# Editing a nanobody against glutaredoxin

How does a binder grip a helical surface where hydrophobic side chains sit among charged ones? This site on glutaredoxin mixes methionine, valine, leucine and phenylalanine with arginine and lysine, and a nanobody must accommodate both kinds. All structures here are generated by a model, and all outcomes are computed from them, not measured.

Target sequence: MKQALVYSNGSQECERAKMVLEACGQEVREFLLGADFSDRQFRAEFGSEAEYPQVAIGLNHRGTLKETLKFMSDTGMFV

Starting nanobody: DVQLQASGGGSVQAGGSLRLSCVASQNISDMFVLGWYRQVPGSQRERVALIVDDIALYAGSVEGRFTISRDNAKNSIYLQMNNLKPEDSAVYYCRARDGRSYWGQGTQVTVSS

A model of the two together, with the target as the first chain:
């Protein structure tokens, strides 16, 4: 079992991401904008054009929800 | 509440194919995650396939053999199962999620060697 970290701004898309990742068998931990990090920190880490949410699985950043699902599909990491 | 009706199960020999269907009582375009699960007696229900928009995910044991799809016009979710193996024998359940979770009643798949 791997832990998924979701960098969230509280939007509906971020809530959907948590639900989807849980459905994929991930234990989800949410980092919330304003509470756990700032937008400046987000942009420094993920780039000026990065969109919410950003997902990491284990110790590896995977990107947006769509990018993460594509990665899981391509590598067969779905459990 | 959304009601899901699963069908298409049956008995086949190994190497055969089946197509499972799941019809929803309400518009499935409003659901965020659609999927198929399976359970053998004495085991936990396991994830088989999920679909989110146009992205399908498969358990490693079925990848390349099973295909999940959706037809929003028919309010239906499908699982095409090819090259079936005895270990695929189980009750298959469809699931739809919109924040709440809805389950079909199950359809039995039996694959003989």
């Amino acid at each position: 079992m791997k832990q998924a970290l979701v960098y969230s701004n509280g939007s509906q898309e971020c809530e959907r991401a948590k639900m989807v990742l849980e459905a994929c068998g991930q234990e989800v931990r949410e980092f919330l904008l304003g509470a756990d990090f700032s937008d400046r920190q987000f942009r420094a880490e993920f780039g000026s054009e990065a969109e919410y949410p950003q997902v990491a699985i284990g110790l590896n950043h995977r990107g947006t929800l769509k990018e993460t699902l594509k990665f899981m599909s391509d590598t067969g990491m779905f459990v | 509440d959304v009601q899901l009706q699963a069908s298409g199960g049956g008995s086949v020999q190994a190497g055969g194919s089946l197509r499972l269907s799941c019809v929803a009582s309400q518009n499935i375009s409003d659901m965020f995650v659609l999927g198929w699960y399976r359970q053998v007696p004495g085991s936990q229900r396991e994830r088989v396939a999920l679909i989110v928009d146009d992205i399908a995910l498969y358990a490693g044991s079925v990848e390349g053999r099973f295909t999940i799809s959706r037809d929003n016009a028919k309010n239906s979710i499908y699982l095409q199962m090819n090259n079936l193996k005895p270990e695929d024998s189980a009750v298959y359940y469809c699931r739809a999620r919109d924040g709440r979770s809805y389950w079909g009643q199950g359809t039995q798949v039996t694959v003989s060697s």

Numbering runs sequentially along each chain, not by an antibody scheme. Initially, the binder's CDR1 lies against target Arg16, Met19 and Val20, while CDR2 spans Val20 to Cys24, the helix from Lys66 to Ser73, and loop residue Phe78. Framework Arg47 hydrogen-bonds to the target backbone at Ala23 and Val79. Each variant is built on and compared with the template, the best design so far.

## A59Y

Problem: What happens when a CDR2 alanine becomes tyrosine?

Solution: A59Y is predicted to bind worse. Ala59 only grazes target Phe78, and the variant cannot be placed reliably, so contacts offer no explanation.

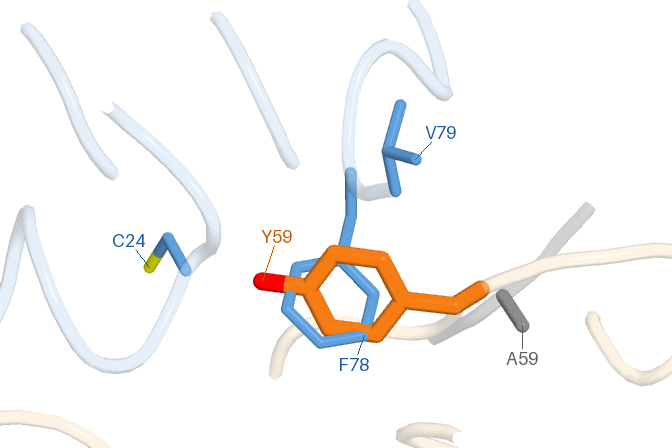
A59Y near target Cys24, Phe78 and Val79, with the old side chain gray, the new one orange and target residues blue. Each close-up shows one of several predicted models, with close polar atoms joined by dashes; the description keeps to bonds found in a majority of the models.

## L57F

Problem: How does an aromatic ring fare in place of this CDR2 leucine?

Solution: L57F comes out behind in the prediction. Leu57 rests against target Met72, Ser73 and Phe78. With phenylalanine the pose is uncertain; perhaps the ring fits poorly in this template.

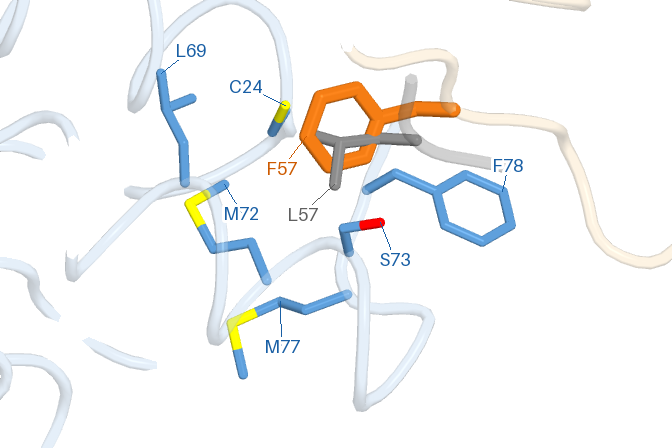
L57F with target Met72, Ser73 and Phe78.

## F32L

Problem: What follows from trading a CDR1 ring for leucine?

Solution: F32L improves predicted binding and becomes the template. Leu32 keeps phenylalanine's partners, target Arg16 and Met19. Elsewhere, binder Leu57 gains target Cys24, while binder Arg97 leaves Met19. The smaller side chain may let the binder settle differently.

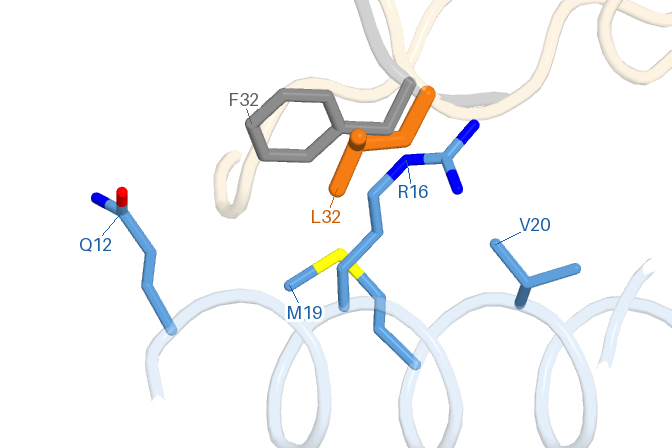
F32L with target Arg16, Met19 and Val20.

## V33G

Problem: What if the neighboring valine loses its side chain?

Solution: With V33G, predicted affinity decreases sharply. Val33 makes nonpolar contact with target Val20 and Ala23, which glycine has no side chain to supply. No dependable pose emerges.

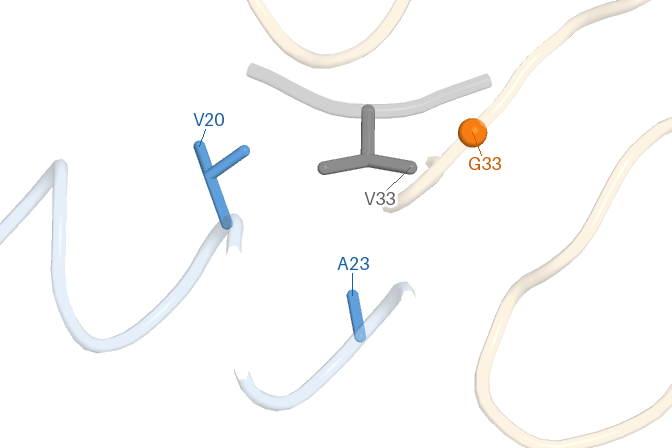
V33G with target Val20 and Ala23.

## V33L

Problem: And if that valine grows into leucine?

Solution: V33L weakens the modelled interaction and also leaves the pose unresolved. Since both shrinking and enlarging lose ground, the surface at target Val20 and Ala23 probably suits valine's compact shape.

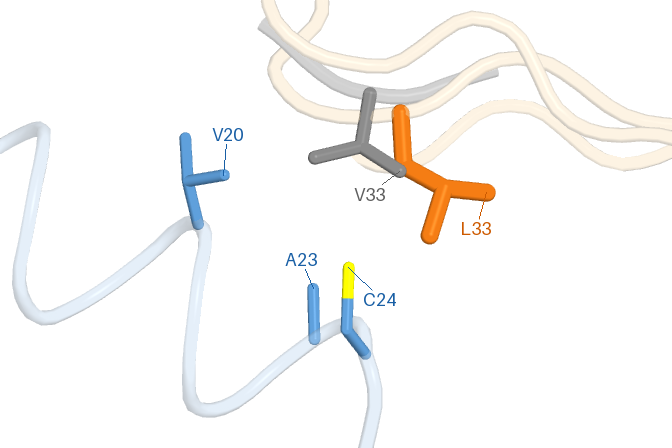
V33L with target Val20, Ala23 and Cys24.

## L57F with Leu32 present

Problem: What does phenylalanine at 57 do in the current template?

Solution: L57F now comes out far ahead in the prediction and is carried forward. The pose shifts: position 57 gives up target Cys24 and Met72, keeps Ser73 and Phe78, and reaches Leu69. Binder Leu32 trades Arg16 for Ala23, and binder Tyr37 gains contact with target Val79, including a backbone hydrogen bond. Only position 32 differs from the earlier attempt, so Leu32 may permit a pose that accommodates the ring.

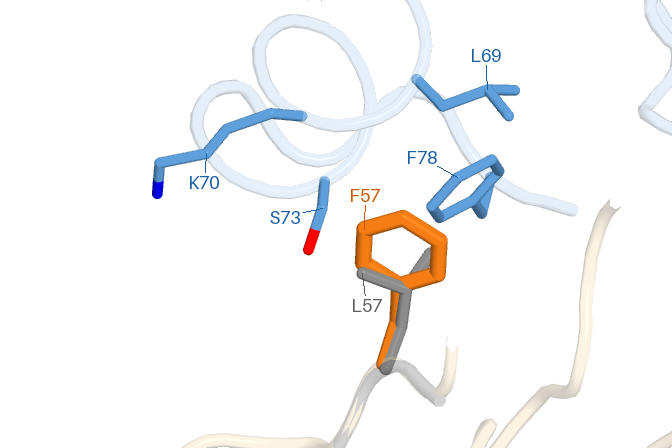
L57F with target Leu69, Ser73 and Phe78.

## L32T + I55V + R97T

Problem: What comes of a smaller side chain in each CDR?

Solution: L32T + I55V + R97T greatly reduces predicted binding. In the template, Leu32 meets target Met19 and Ala23, Ile55 meets Lys66, and Arg97 hydrogen-bonds to the backbone of Ala23 and Val79. Shorter replacements may not reach, but the pose is uncertain and no single edit can be blamed.

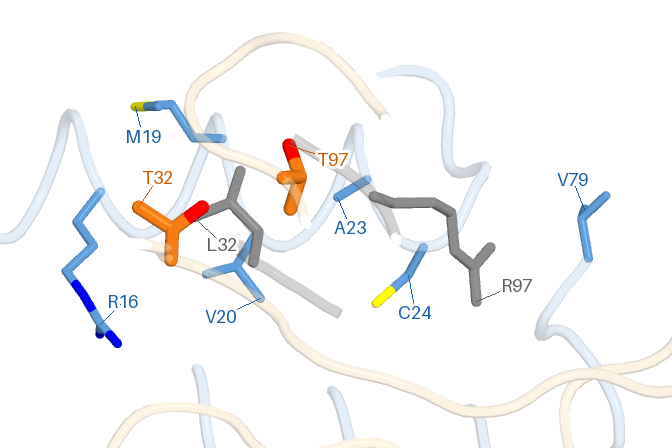
The L32T and R97T edits with target Met19, Ala23 and Val79.

## D53G

Problem: How does glycine compare with this CDR2 aspartate?

Solution: D53G is predicted to bind far worse. Asp53 forms a salt bridge with target Arg16. Glycine removes the charge and may loosen the loop, and the variant has no reliable placement.

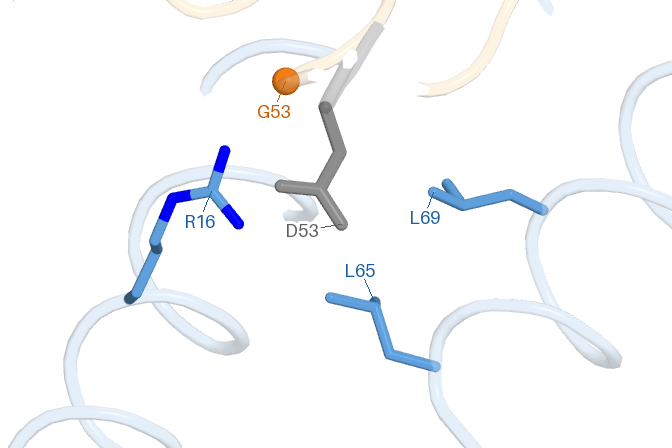
D53G with target Arg16, Leu65 and Leu69.

## V52A

Problem: What is the effect of trimming a CDR2 valine?

Solution: V52A makes the modelled interaction much weaker. Val52 nestles against target Cys24, Leu69 and Phe78, whereas alanine only brushes Val20, Cys24 and Leu69. Binder Arg97 also loses its hydrogen bond to Val79. In this template, trimming probably leaves hydrophobic space unfilled.

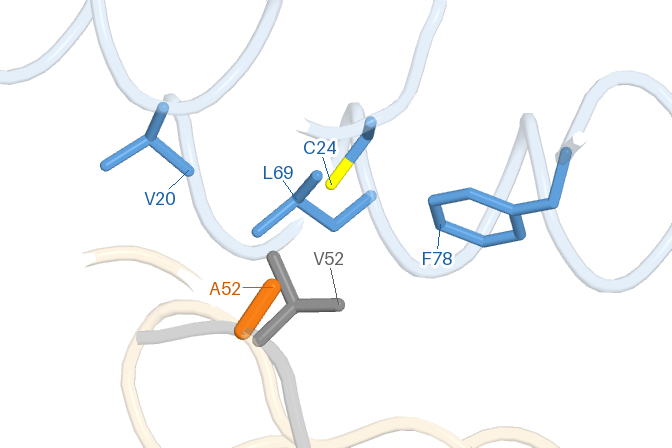
V52A with target Val20, Cys24, Leu69 and Phe78.

## D53N

Problem: What if Asp53 keeps its shape but becomes neutral?

Solution: D53N falls far behind in the prediction, with no settled pose. Asparagine can hydrogen-bond but cannot form the salt bridge with target Arg16. Together with the glycine variant, this suggests that the charge matters.

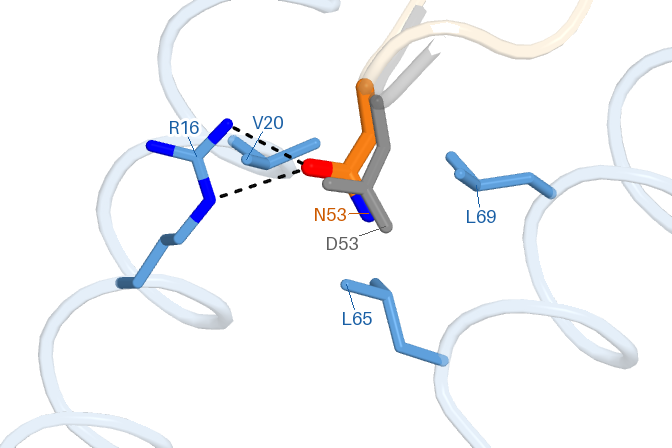
D53N with target Arg16, Val20 and Leu69.

## L32F + V52A + I55Y

Problem: How do rings at 32 and 55 combine with alanine at 52?

Solution: L32F + V52A + I55Y lowers predicted affinity. In a shifted pose, Phe32 meets target Arg16, Val20 and Leu65, while Tyr55 leaves Lys66 for Leu69, Lys70 and Ser73. Ala52 makes only faint contact, and binder Tyr37 loses Val79. The rings apparently do not offset these losses.

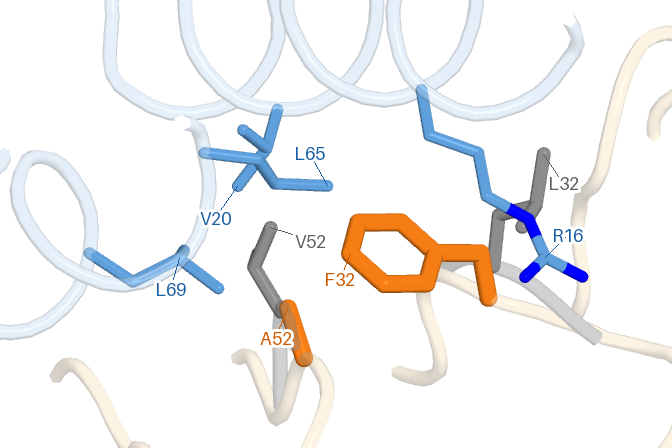
The L32F and V52A edits with target Arg16, Val20, Leu65 and Leu69.

## D53P + I55D + R95W

Problem: What happens with proline at 53, aspartate at 55 and tryptophan in CDR3?

Solution: Predicted binding is heavily reduced by D53P + I55D + R95W, and the pose is undetermined. The edits remove Asp53's salt bridge to target Arg16 and Arg95's hydrogen bond to the Val79 backbone, and replace Ile55 beside Lys66. Losing Asp53 could suffice, but the effects are not separated.

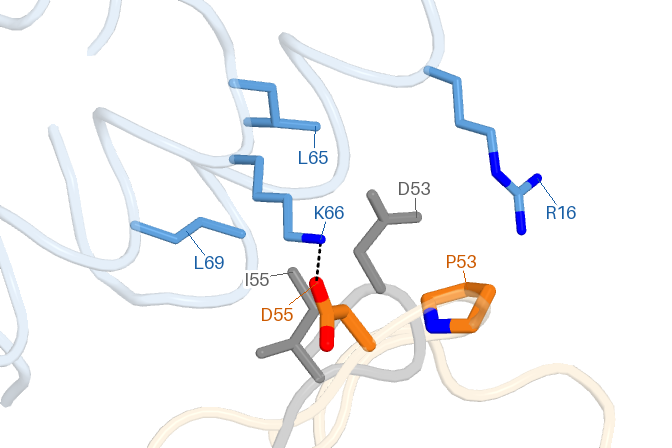
The D53P and I55D edits with target Arg16, Lys66 and Leu69.

## I55D

Problem: What does aspartate at 55 do alone?

Solution: I55D is predicted to bind worse. It keeps isoleucine's contact with target Lys66 and adds a salt bridge, while the binder's Val33 and Val52 change partners and its Tyr37 no longer lies against Val79. An exposed ion pair may not repay the cost of stripping water from its charges.

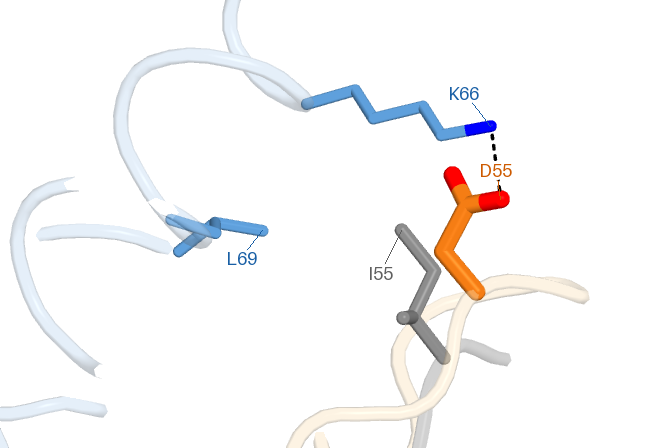
I55D with target Lys66 and Leu69.

## V52A + I55Y + A59Y

Problem: How does Ala52 fare alongside two CDR2 tyrosines?

Solution: V52A + I55Y + A59Y strengthens the modelled interaction and becomes the template. The pose shifts, and Ala52 retains only target Leu69. Tyr55 lies along Leu69, Lys70 and Ser73. Tyr59, where alanine had no steady contact, meets Cys24 and Phe78 and hydrogen-bonds to the Cys24 backbone. It may cover surface that Val52 gives up. V52A and A59Y each lost ground alone, so the gain belongs to the combination.

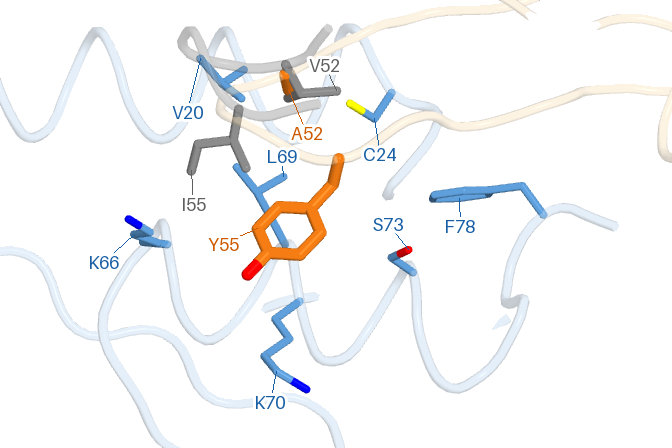
The V52A and I55Y edits with target Cys24, Leu69, Lys70 and Ser73.

## Y59L

Problem: What changes when leucine replaces Tyr59?

Solution: With Y59L, predicted affinity decreases steeply. Leucine merely skims target Phe78 and loses Cys24, hydrogen bond included. Binder Arg47 also loses its bond to Ala23. This template seems to need tyrosine's reach and hydroxyl, though their contributions are not separated.

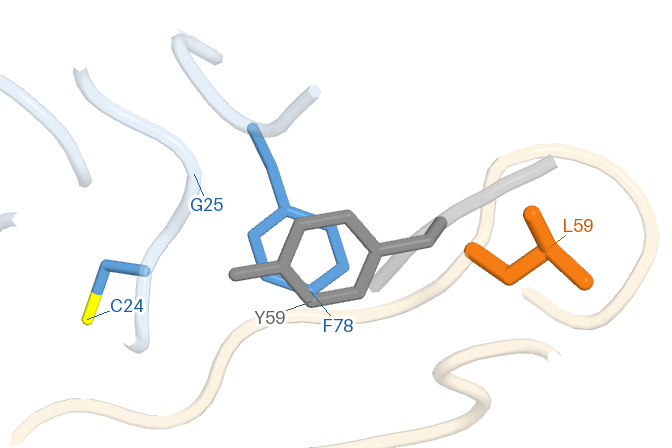
Y59L with target Cys24, Gly25 and Phe78.

## L32Y + F57L + Y59A

Problem: What if position 32 gains a ring while 57 and 59 lose theirs?

Solution: L32Y + F57L + Y59A comes out far behind in the prediction. Tyr32 adds target Leu65 to its partners, but Leu57 loses Cys24 and Leu69, and Ala59 keeps only Phe78. Thinner coverage around Cys24 is a plausible cause, although no edit is isolated.

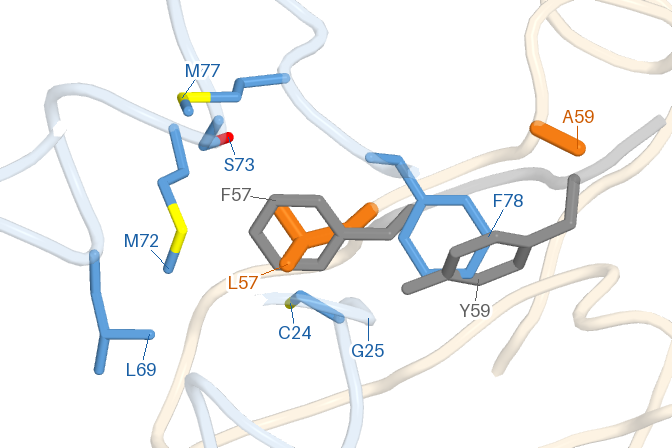
The F57L and Y59A edits with target Cys24, Leu69 and Phe78.

## Y58F

Problem: What is the effect of removing this CDR2 hydroxyl?

Solution: Y58F leaves predicted binding essentially unchanged, and the template stays. Either ring only grazes target Phe78 and Val79, suggesting that the hydroxyl contributes little. Gains elsewhere, including a salt bridge from binder Asp54 to target Lys66, bring no clear advantage.

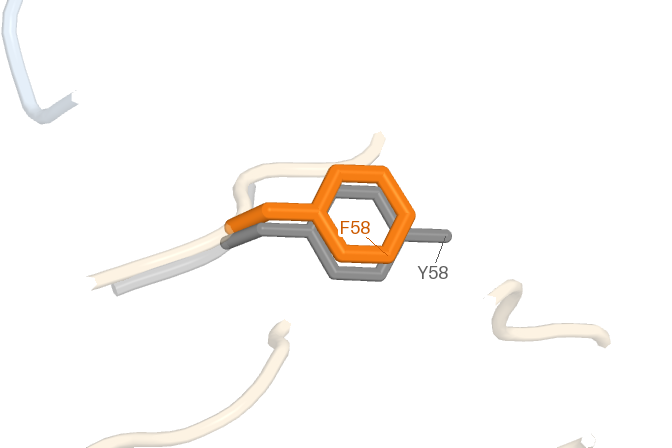
Y58F, with no target residue close enough to be drawn.

## What this target wants

The best design carries F32L + V52A + I55Y + L57F + A59Y. It is predicted to bind far better than the start, with a confidently modelled interface.

Final sequence: DVQLQASGGGSVQAGGSLRLSCVASQNISDMLVLGWYRQVPGSQRERVALIADDYAFYYGSVEGRFTISRDNAKNSIYLQMNNLKPEDSAVYYCRARDGRSYWGQGTQVTVSS

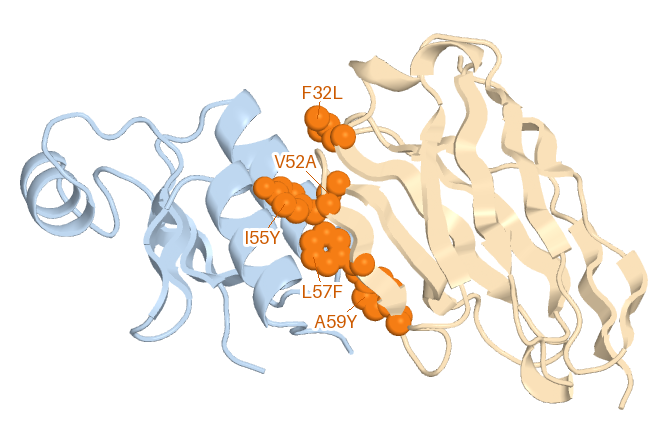
The final complex, with the target pale blue, the binder pale orange and side chains that differ from the start as orange spheres.

The predictions favor modest aliphatic side chains in CDR1, with Leu32 and Val33 against the target helix from Arg16 to Ala23. In CDR2 they favor aromatic coverage: Tyr55 along target Leu69, Lys70 and Ser73; Phe57 across Cys24, Leu69, Met72, Ser73 and Phe78; and Tyr59 at Cys24 and Phe78, with its backbone hydrogen bond. They also favor an acid at binder position 53, which pairs with target Arg16 in an earlier pose and Lys66 in the final one. Binder Arg47 supplies a hydrogen bond to the Ala23 backbone.

The predictions argue against resizing Val33, neutralizing Asp53, placing an acid at 55, or trimming Val52 without the tyrosines at 55 and 59. Above all, they favor side chains that fit together, since the same edit can lose on one template and win on another.